# A Nanobody on a Loop-Rich Enzyme Surface: Side Chains at the Interface

## The surface and the starting binder

The surface covered here is built mostly of loops, with a few helical residues at its edge. It mixes greasy patches, exposed backbone and scattered charge, so a binder must offer both snug nonpolar contacts and well-placed polar groups. It belongs to a probable molybdenum cofactor guanylyltransferase from Acidobacteriaceae; the sequence may be one domain of the protein.

Target: MSALLSAEGFVLAGGQSSRMGRDKALLELAGKPLIFRALNTLRSAGLLAKIAGAKADLSPFSSVVPDEITDAGPLGGICSALEVAEADLIAFLPVDLPLIPASLIRILIEDAGLTGVAVTVPSLNGFAQTFPAVVRREASRVLRAELEAGRLGVFAAFRSLGVRVVPVEFVPLSDEHGWPAYRWFWNVNTPEDLARVESALSAG

The binder is a nanobody, a single antibody domain. Residues are counted one by one along each chain, not by an antibody numbering scheme.

Starting binder: QVQLQESGGGLVQAGGSLRLSCVASGRSISDLVTVWFRQAPGKERKFVAAIRDSATSYAESVKGRFTISRDNAKNTVHLQMNSLKPEDTAVYYCHSFDFPLQDNYWGKGTQVTVSS

Predicted complex (target, then binder):
Amino acid sequence: MSALLSAEGFVLAGGQSSRMGRDKALLELAGKPLIFRALNTLRSAGLLAKIAGAKADLSPFSSVVPDEITDAGPLGGICSALEVAEADLIAFLPVDLPLIPASLIRILIEDAGLTGVAVTVPSLNGFAQTFPAVVRREASRVLRAELEAGRLGVFAAFRSLGVRVVPVEFVPLSDEHGWPAYRWFWNVNTPEDLARVESALSAG
Amino acid sequence: QVQLQESGGGLVQAGGSLRLSCVASGRSISDLVTVWFRQAPGKERKFVAAIRDSATSYAESVKGRFTISRDNAKNTVHLQMNSLKPEDTAVYYCHSFDFPLQDNYWGKGTQVTVSS
């Protein structure tokens, strides 16, 4: 039965680099825009990959779902994506997590299909990570209600639906680079973050 | 099976212009995302410009000087490069992604050399 569930992916492309005043999705990491990398991660996981939450014009890179409500944070993009999605399971990957392996996304999709829980996320060292997340399309109404009530915290909205947590330590996977899992969750928000991630990519 | 062939590279003086072409076979370019990258010796491949349908995106270093476009009748993507600088010297690669097949395709590259 789980093998019959369809999946698709969305990059959450919102956010500005506060230090640079630029759209984070277009910042380059090792010569490639973050949006290009995030789309490739979802595609490598076997998903059609679209873009949600973008403020800059990212339509050269893939289909873009417009936000209906400005300044609603990632939850706004998630709701817009779920409302147009056609697949049963929807994977969300923020543009600022460039080191998430495609294999982690595949495992979260498989787990969501087997358990039937509305939201599936990983954990690292006992701490649940809001992203990457796999969300059942049916969660759309509940998440929209949270958004309209002004409750914009994504993980809090996920908890209102029930969250399945997959500890990365118990999953028999490795990324293509053989990195420790904590690197997978490095965010890119500052030039120092970018330098750290670039150093890791060149060493690998 | 998309095959990509770049052409139009060469030697040009700073301030000059070149037009690169990327001819695709095996699939219509109207169904693909096409991206130009460039690689200077000893460096990583770097993003230059992308096109999908009529939408375009450019690296900051080339905005206002380079224009990406497509000719669907010839199944070709062009990169018009104006006001060339020595820093633009690189091998230019055409890249396409085919969504349904999940495949990446790369051309063999064309050399652009800008002398001062």

Both the structures and the binding outcomes below are computed from models of the complex, not measured. Whether any of these designs binds in reality is unknown.

In the starting model, three regions of the nanobody meet the target. From the framework, F37 lies against target K32 and F36, K46 against G31, and F47 against P33 and F61, with a backbone-to-backbone hydrogen bond from F47 to G31. From the second binding loop, CDR2, A50 touches F61, A55 covers S59 and P60, and S57 meets P60 and F61. R52, also in CDR2, hydrogen-bonds to the backbone of S59 and to S63, and lies along P60 and S62. From the third loop, CDR3, H95 rests on F36 and F97 on R43. This is the first incumbent.

## T56S, A59G and F99Y

Following T56S, A59G and F99Y, this binder is predicted to bind the target about as strongly as before. T56 and A59 sit in CDR2, where they only graze target P60 and E28, and their replacements do the same. In CDR3, F99 has loose contact with R43, L48 and S62; Y99 settles against L48 and its side chain hydrogen-bonds to the backbone of A49. That extra bond brings no visible net gain, perhaps because tyrosine's hydroxyl gives up water to make it. The incumbent stays.

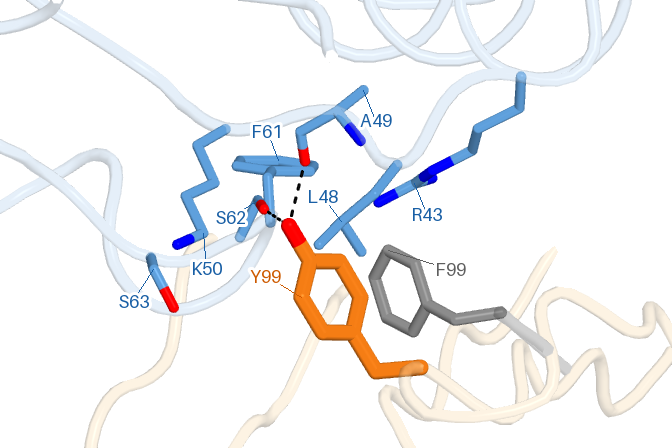
F99Y beside target residues R43, L48, A49 and S62, with the old side chain gray, the new one orange and the target blue. Dashes in these pictures mark polar contacts in a single prediction; a bond that most other predictions lack is treated as absent in the text.

## A55Y, S57W and F97S

In the A55Y, S57W and F97S variant, the bond with the target is predicted to be far weaker than in the incumbent. A55 and S57 are small CDR2 residues lying close to S59, P60 and F61, while F97 in CDR3 covers R43. The model finds no dependable placement for this mutant, so no new contacts can be read. Two bulky aromatic rings may be too large for the space the small residues filled, though the three replacements cannot be judged separately. None is kept.

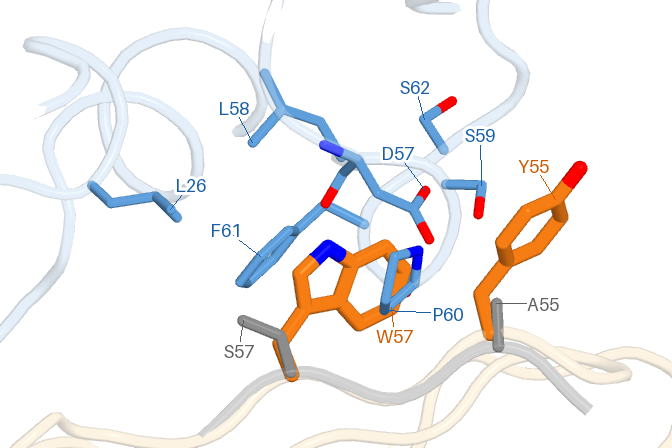
S57W and A55Y laid onto the earlier design's pose, near target residues L26, S59, P60 and F61.

## S57Q

S57Q: a better binder, by prediction. The serine in CDR2 touches P60 and F61. Glutamine keeps both contacts, extends to L26, and its side chain hydrogen-bonds to the backbone of D57. A longer, polar side chain that can cover nonpolar neighbors and still satisfy a backbone group plausibly suits this spot. As the only change, S57Q earns the credit itself. It is carried forward, and Q57 belongs to the new incumbent.

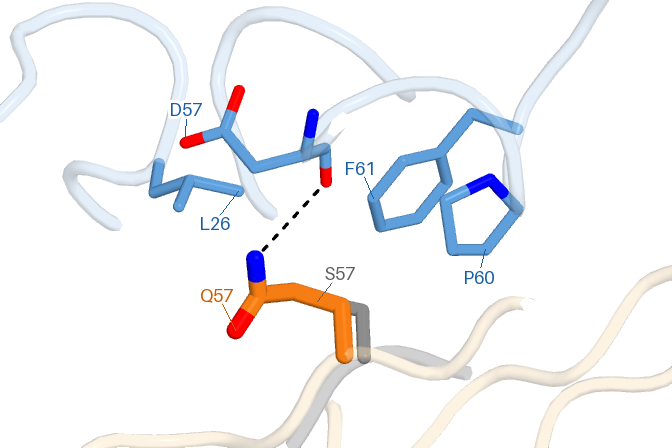
S57Q with target residues L26, D57, P60 and F61.

## A59D, F97H and F99W

Provided A59D, F97H and F99W are present, the binder's hold on the target is predicted to loosen greatly. A59 in CDR2 brushes E28; in CDR3, F97 lies on R43 and F99 skims R43, A49 and S62. The modeled mutant has no trustworthy pose to compare. One likely contributor is charge: D59 would bring a negative group near the negative E28. How much each replacement matters remains open, and the incumbent is unchanged.

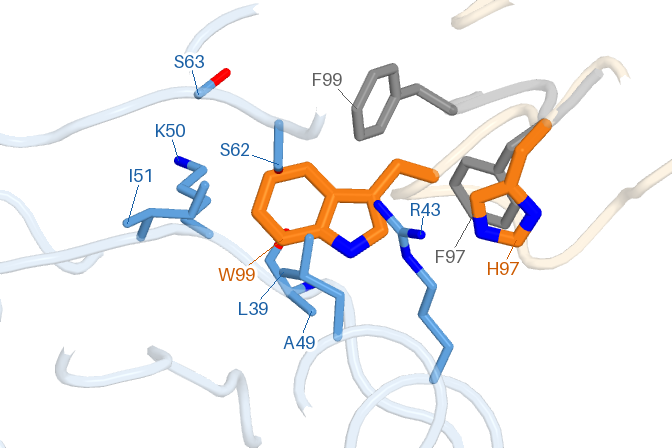
F99W and F97H laid onto the earlier design's pose, near target residues R43, A49, K50 and S62.

## A50L, A55N and F97Y

Following A50L, A55N and F97Y, this binder is predicted to bind the target far more weakly. A50 and A55 are CDR2 alanines, the first against F61 and the second against S59 and P60; F97 in CDR3 sits on R43. Again the prediction offers no reliable arrangement of the replacements. Crowding is a reasonable suspicion, since both alanines grow where they already touch the target, but the trio hides which change does the harm. All three are dropped.

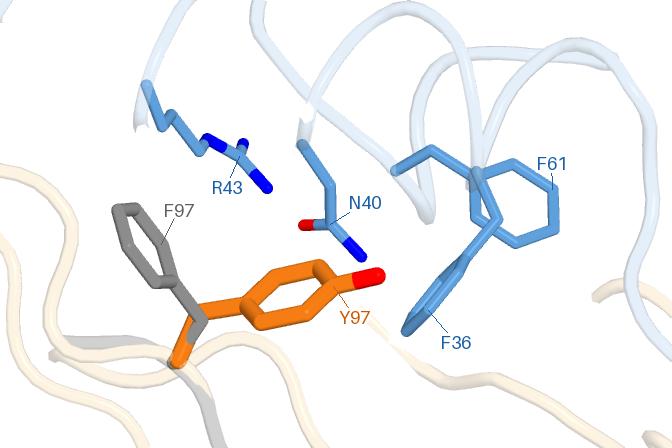
F97Y laid onto the earlier design's pose, near target residues F36, N40, R43 and F61.

## A55K

In the A55K variant, the bond with the target is predicted to be weaker than in the incumbent. Alanine in CDR2 lies on S59 and P60, and lysine keeps exactly those partners. Elsewhere, the framework residue E44 of the binder loses its contact with target A30. Lysine's length and charge appear to buy no new partner here, which may be why the replacement does not pay. A55 is retained.

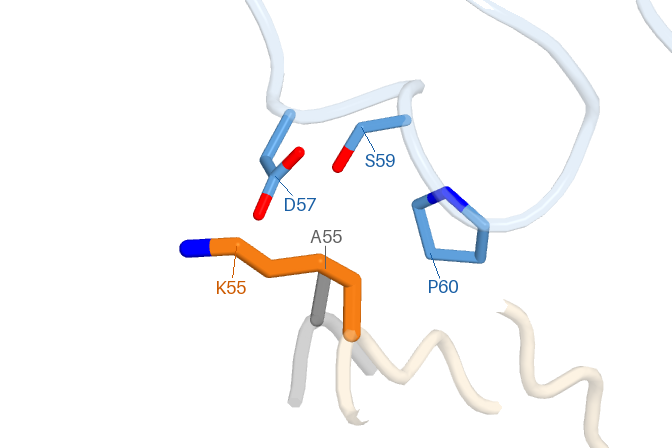
A55K with target residues D57, S59 and P60.

## R52H

R52H: a far worse binder, by prediction. In the incumbent, the side chain of this CDR2 arginine hydrogen-bonds to the backbone of S59 and lies along P60. With histidine, the model no longer yields a confident placement. Histidine is shorter and usually carries less positive charge, so it probably cannot reproduce arginine's combined polar and packing role. Only this residue changes, which makes the mutant strong evidence, within the predictions, for keeping R52.

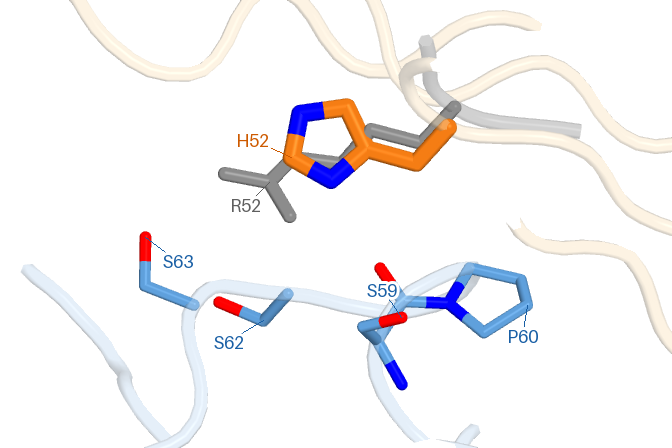
R52H with target residues S59, P60, S62 and S63.

## A50F, R52V and H95W

Provided A50F, R52V and H95W are present, the binder's grip is predicted to loosen greatly. A50 touches F61 and R52 bonds to the backbone of S59, both from CDR2; H95, in CDR3, rests on F36. No settled pose emerges for the mutant. Valine cannot make arginine's side-chain hydrogen bond, a likely part of the loss, but the two enlarged aromatic residues may matter as well. The incumbent stands.

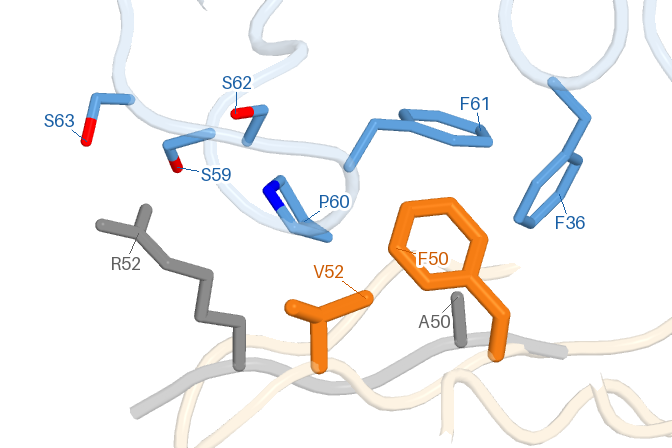
R52V and A50F with target residues S59, P60, F61 and S62.

## T56I

Following T56I, this binder is predicted to bind the target more weakly. T56 sits in CDR2 at the margin of the interface, only brushing P60, and I56 brushes it in the same way. Isoleucine gives up threonine's hydroxyl for a greasier surface, yet the contacts themselves do not explain the drop. The replacement is not kept.

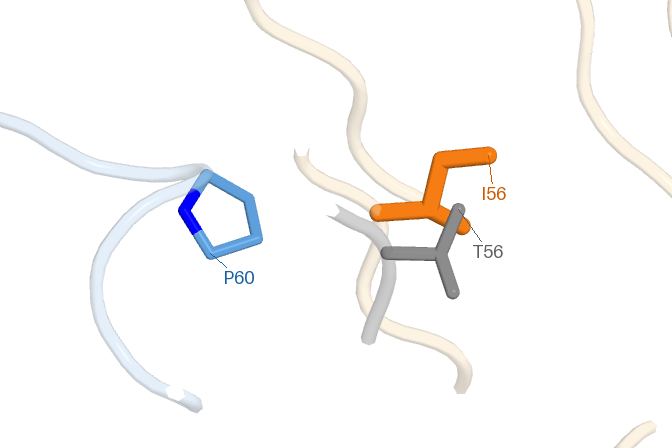
T56I beside target residue P60.

## T56I, F99I and Q102N

In the T56I, F99I and Q102N variant, the bond with the target is predicted to be stronger than in the incumbent. I56 still only grazes P60. In CDR3, F99 had loose contacts with R43, A49 and S62, whereas I99 rests firmly on S62. Q102 gives up its side-chain hydrogen bond to the backbone of L47, and N102 merely skirts R43, G46, L47 and L48. The backbone of framework R45 gains a hydrogen bond to K32, while E44 loses A30.

A more compact nonpolar residue at 99 may fit better, but the gain belongs to the set. T56I alone was unfavorable, so the benefit probably depends on its companions. All three are carried forward with Q57.

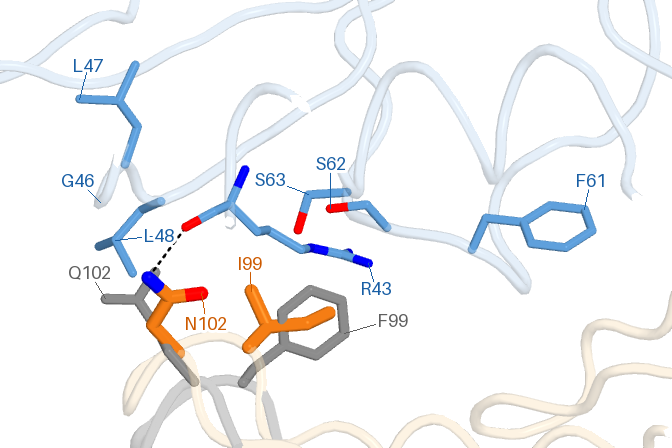
F99I and Q102N with target residues R43, G46, L47, L48 and S62.

## A55K on the new incumbent

A55K: a worse binder, by prediction. The test now takes place beside I56, Q57, I99 and N102. As before, A55 and K55 both lie on S59 and P60. The added positive charge again finds no new partner among the contacts, a plausible reason for the lack of benefit. A55 remains.

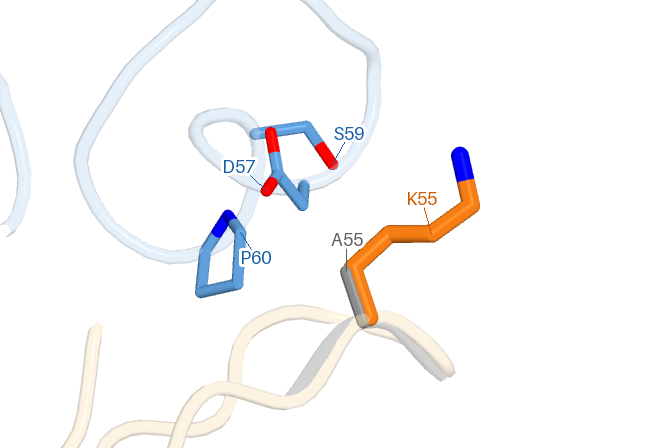
A55K in the updated binder, with target residues D57, S59 and P60.

## R52E, H95K and F97L

Provided R52E, H95K and F97L are present, the binder's hold is predicted to loosen greatly. The side chain of R52 now hydrogen-bonds to the backbone of both S59 and S62 and lies along P60; H95 rests on F36 and F97 on R43. The model gives no firm position for any replacement. Glutamate reverses arginine's charge and is shorter, so it is a poor substitute on chemical grounds. With two CDR3 changes alongside, however, the blame cannot be divided. None is adopted.

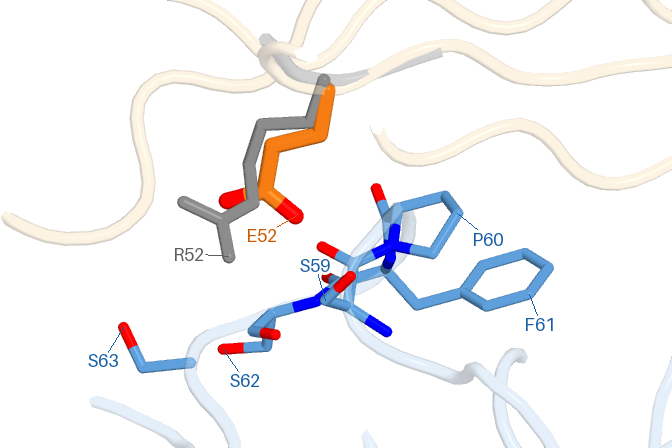
R52E laid onto the earlier design's pose, near target residues S59, P60, S62 and S63.

## A55K, Q57S and N104A

Following A55K, Q57S and N104A, this binder is predicted to bind the target more weakly. K55 keeps S59 and P60. S57 retains P60 and F61 but loses L26 and the side-chain hydrogen bond to the backbone of D57. In CDR3, neither N104 nor A104 has a steady contact with the target. Serine's shorter reach probably contributes, but A55K was already unfavorable alone, so this mutant does not isolate Q57S. The incumbent holds its place.

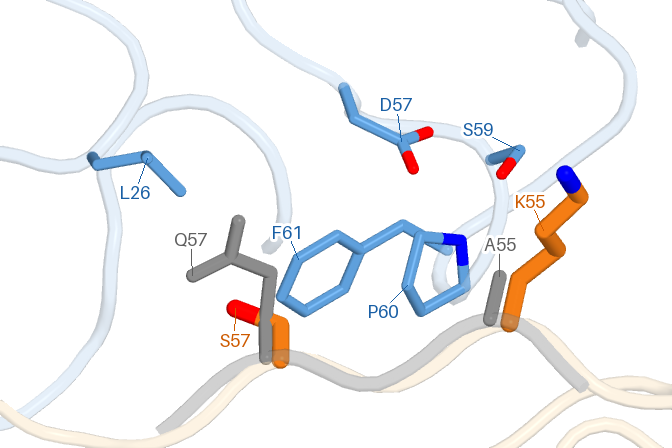
Q57S and A55K with target residues L26, D57, S59, P60 and F61.

## R52K, F97V and N102L

In the R52K, F97V and N102L variant, the bond with the target is predicted to be far weaker than in the incumbent. R52 supplies hydrogen bonds to the backbone of S59 and S62, F97 covers R43, and N102 skims the R43 to L48 stretch. No convincing pose replaces these contacts. Lysine preserves the positive charge but has fewer hydrogen-bonding groups than arginine, so charge alone may not be enough at 52. The other two changes leave that inference uncertain. All three are discarded.

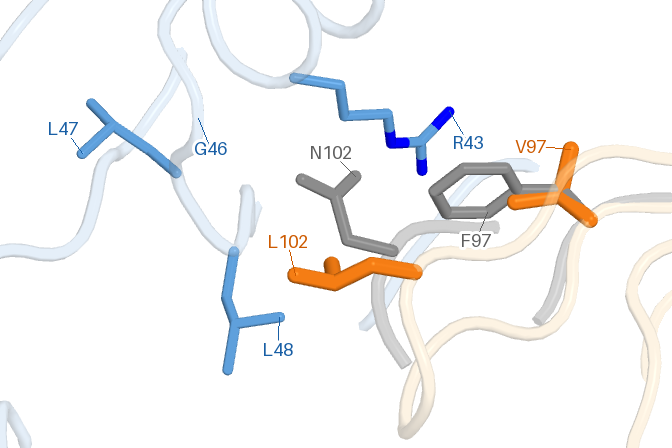
N102L and F97V laid onto the earlier design's pose, near target residues R43, G46, L47 and L48.

## N102L

N102L: a worse binder, by prediction. This CDR3 asparagine has only light contact with R43, G46, L47 and L48. Leucine presses more fully on G46, L47 and L48, and R52 gains contact with S62, yet the backbone hydrogen bond from R45 to K32 disappears. More nonpolar contact is evidently not enough; leucine's inability to hydrogen-bond may be costly beside exposed backbone and a charged arginine. N102 stays.

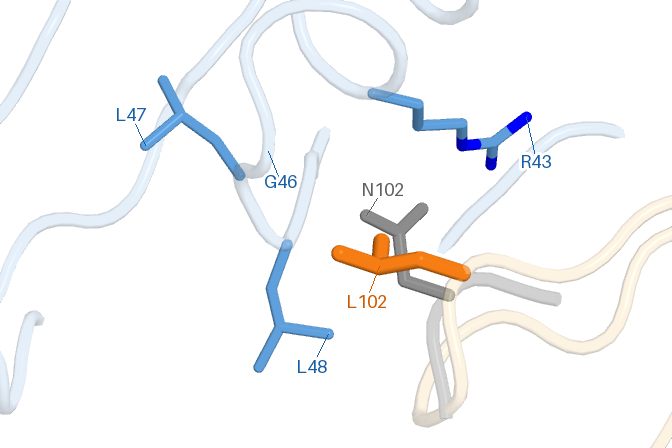
N102L with target residues R43, G46, L47 and L48.

## N102W

Provided N102W is present, the binder's hold on the target is predicted to loosen greatly. The same light contacts with R43, G46, L47 and L48 are at stake, and this time the model cannot place the mutant with confidence. Tryptophan is much larger than asparagine, so a clash with the nearby loop is a sensible inference. With no other change present, the loss belongs to this replacement. N102 is kept.

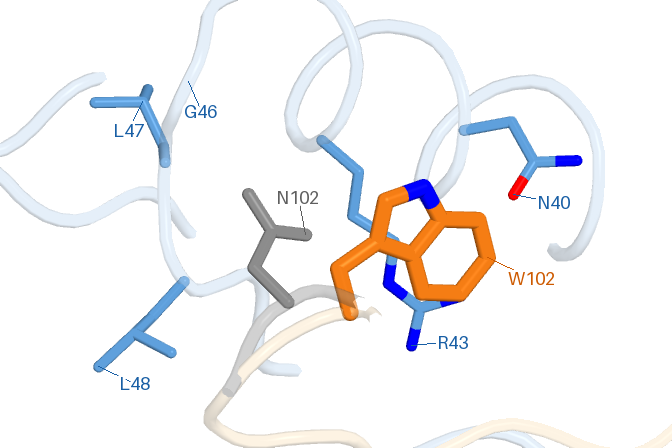
N102W with target residues N40, R43, G46, L47 and L48.

## A55K, P100T and L101T

Following A55K, P100T and L101T, this binder is predicted to bind the target far more strongly. K55 still lies on S59 and P60. In CDR3, T100 grazes L48 just as P100 did, and T101 now brushes L48 where L101 had no steady contact. Neighboring N102 comes to rest against R43.

These modest contact changes do not fully explain so large a gain. Two small polar threonines may let CDR3 sit more favorably, but that is only an inference. A55K was unfavorable alone, so its value here, if any, depends on the company it keeps. All three are carried forward.

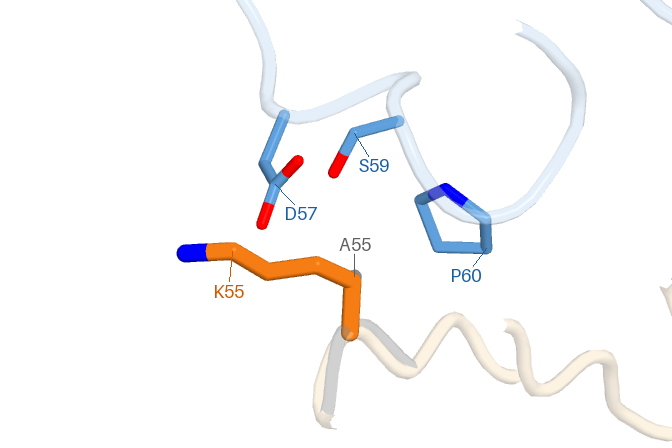
A55K, from the mutant that also carries P100T and L101T, with target residues D57, S59 and P60.

## R52H, T100M and N102Q

In the R52H, T100M and N102Q variant, the bond with the target is predicted to be far weaker than in the incumbent. R52 holds the backbone of S59 and S62; T100 brushes L48; N102 lies on R43, and its side chain hydrogen-bonds to the backbone of L47. The model supplies no dependable replacement for this network. Losing arginine at 52 is a likely cause, since R52H was already highly unfavorable alone, but the effects of T100M and N102Q stay unresolved. The incumbent is unchanged.

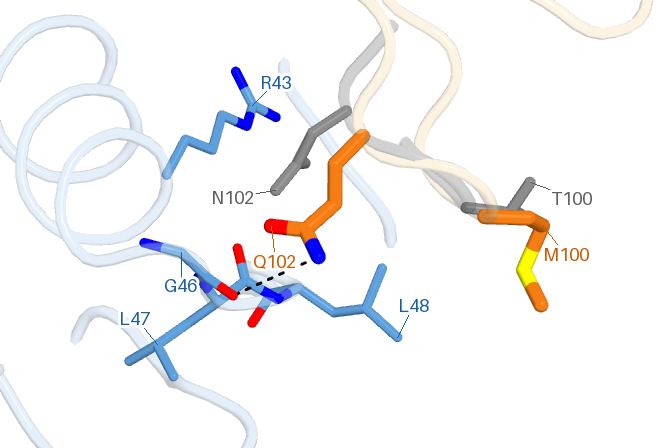
N102Q and T100M with target residues R43, G46, L47 and L48.

## The overall best design

The best design is the mutant that brought in A55K, P100T and L101T. It also carries S57Q, T56I, F99I and Q102N, and is predicted to bind far more strongly than the starting nanobody.

Final binder: QVQLQESGGGLVQAGGSLRLSCVASGRSISDLVTVWFRQAPGKERKFVAAIRDSKIQYAESVKGRFTISRDNAKNTVHLQMNSLKPEDTAVYYCHSFDITTNDNYWGKGTQVTVSS

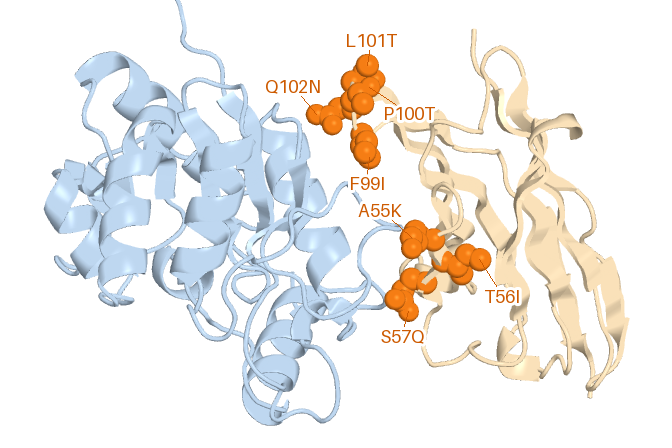
The whole final complex, with the target pale blue, the binder pale orange and the side chains that differ from the start shown as orange spheres.

## What this target wants from a binder

The predictions favor keeping arginine at 52, where its side chain reaches the backbone of S59 and S62 and lies along P60. Histidine alone is highly unfavorable, and valine, glutamate and lysine all appear in failing combinations. At 57, they favor a longer polar side chain: glutamine reaches L26 and the backbone of D57, and improves the design by itself.

At 102, asparagine suits the final setting, touching R43 and bonding to the backbone of L47. Leucine and tryptophan are each unfavorable alone, so greasy bulk is best avoided there. Glutamine is less clear: it served in the starting binder, but failed later only alongside other changes.

Phenylalanine at 97, resting on R43, is the cautious choice. Every replacement tried there accompanied a large predicted loss, though never alone. The same caution applies to A50 against F61 and H95 against F36. At 59, a negative charge facing E28 looks unwise, again without an isolated test.

Other preferences depend on context. Isoleucine at 99 and threonines at 100 and 101 belong to successful sets, but none has been tested singly. I56 and K55 are unfavorable alone, yet both sit in the best design, so neither should be copied as a stand-alone improvement.

The framework deserves protection too. F37 and F47 cover nonpolar surface, K46 touches G31, the backbones of R45 and F47 bond to K32 and G31, and E60 forms a salt bridge with R22. Overall, the predictions favor precise polar reach and compact packing over sheer size.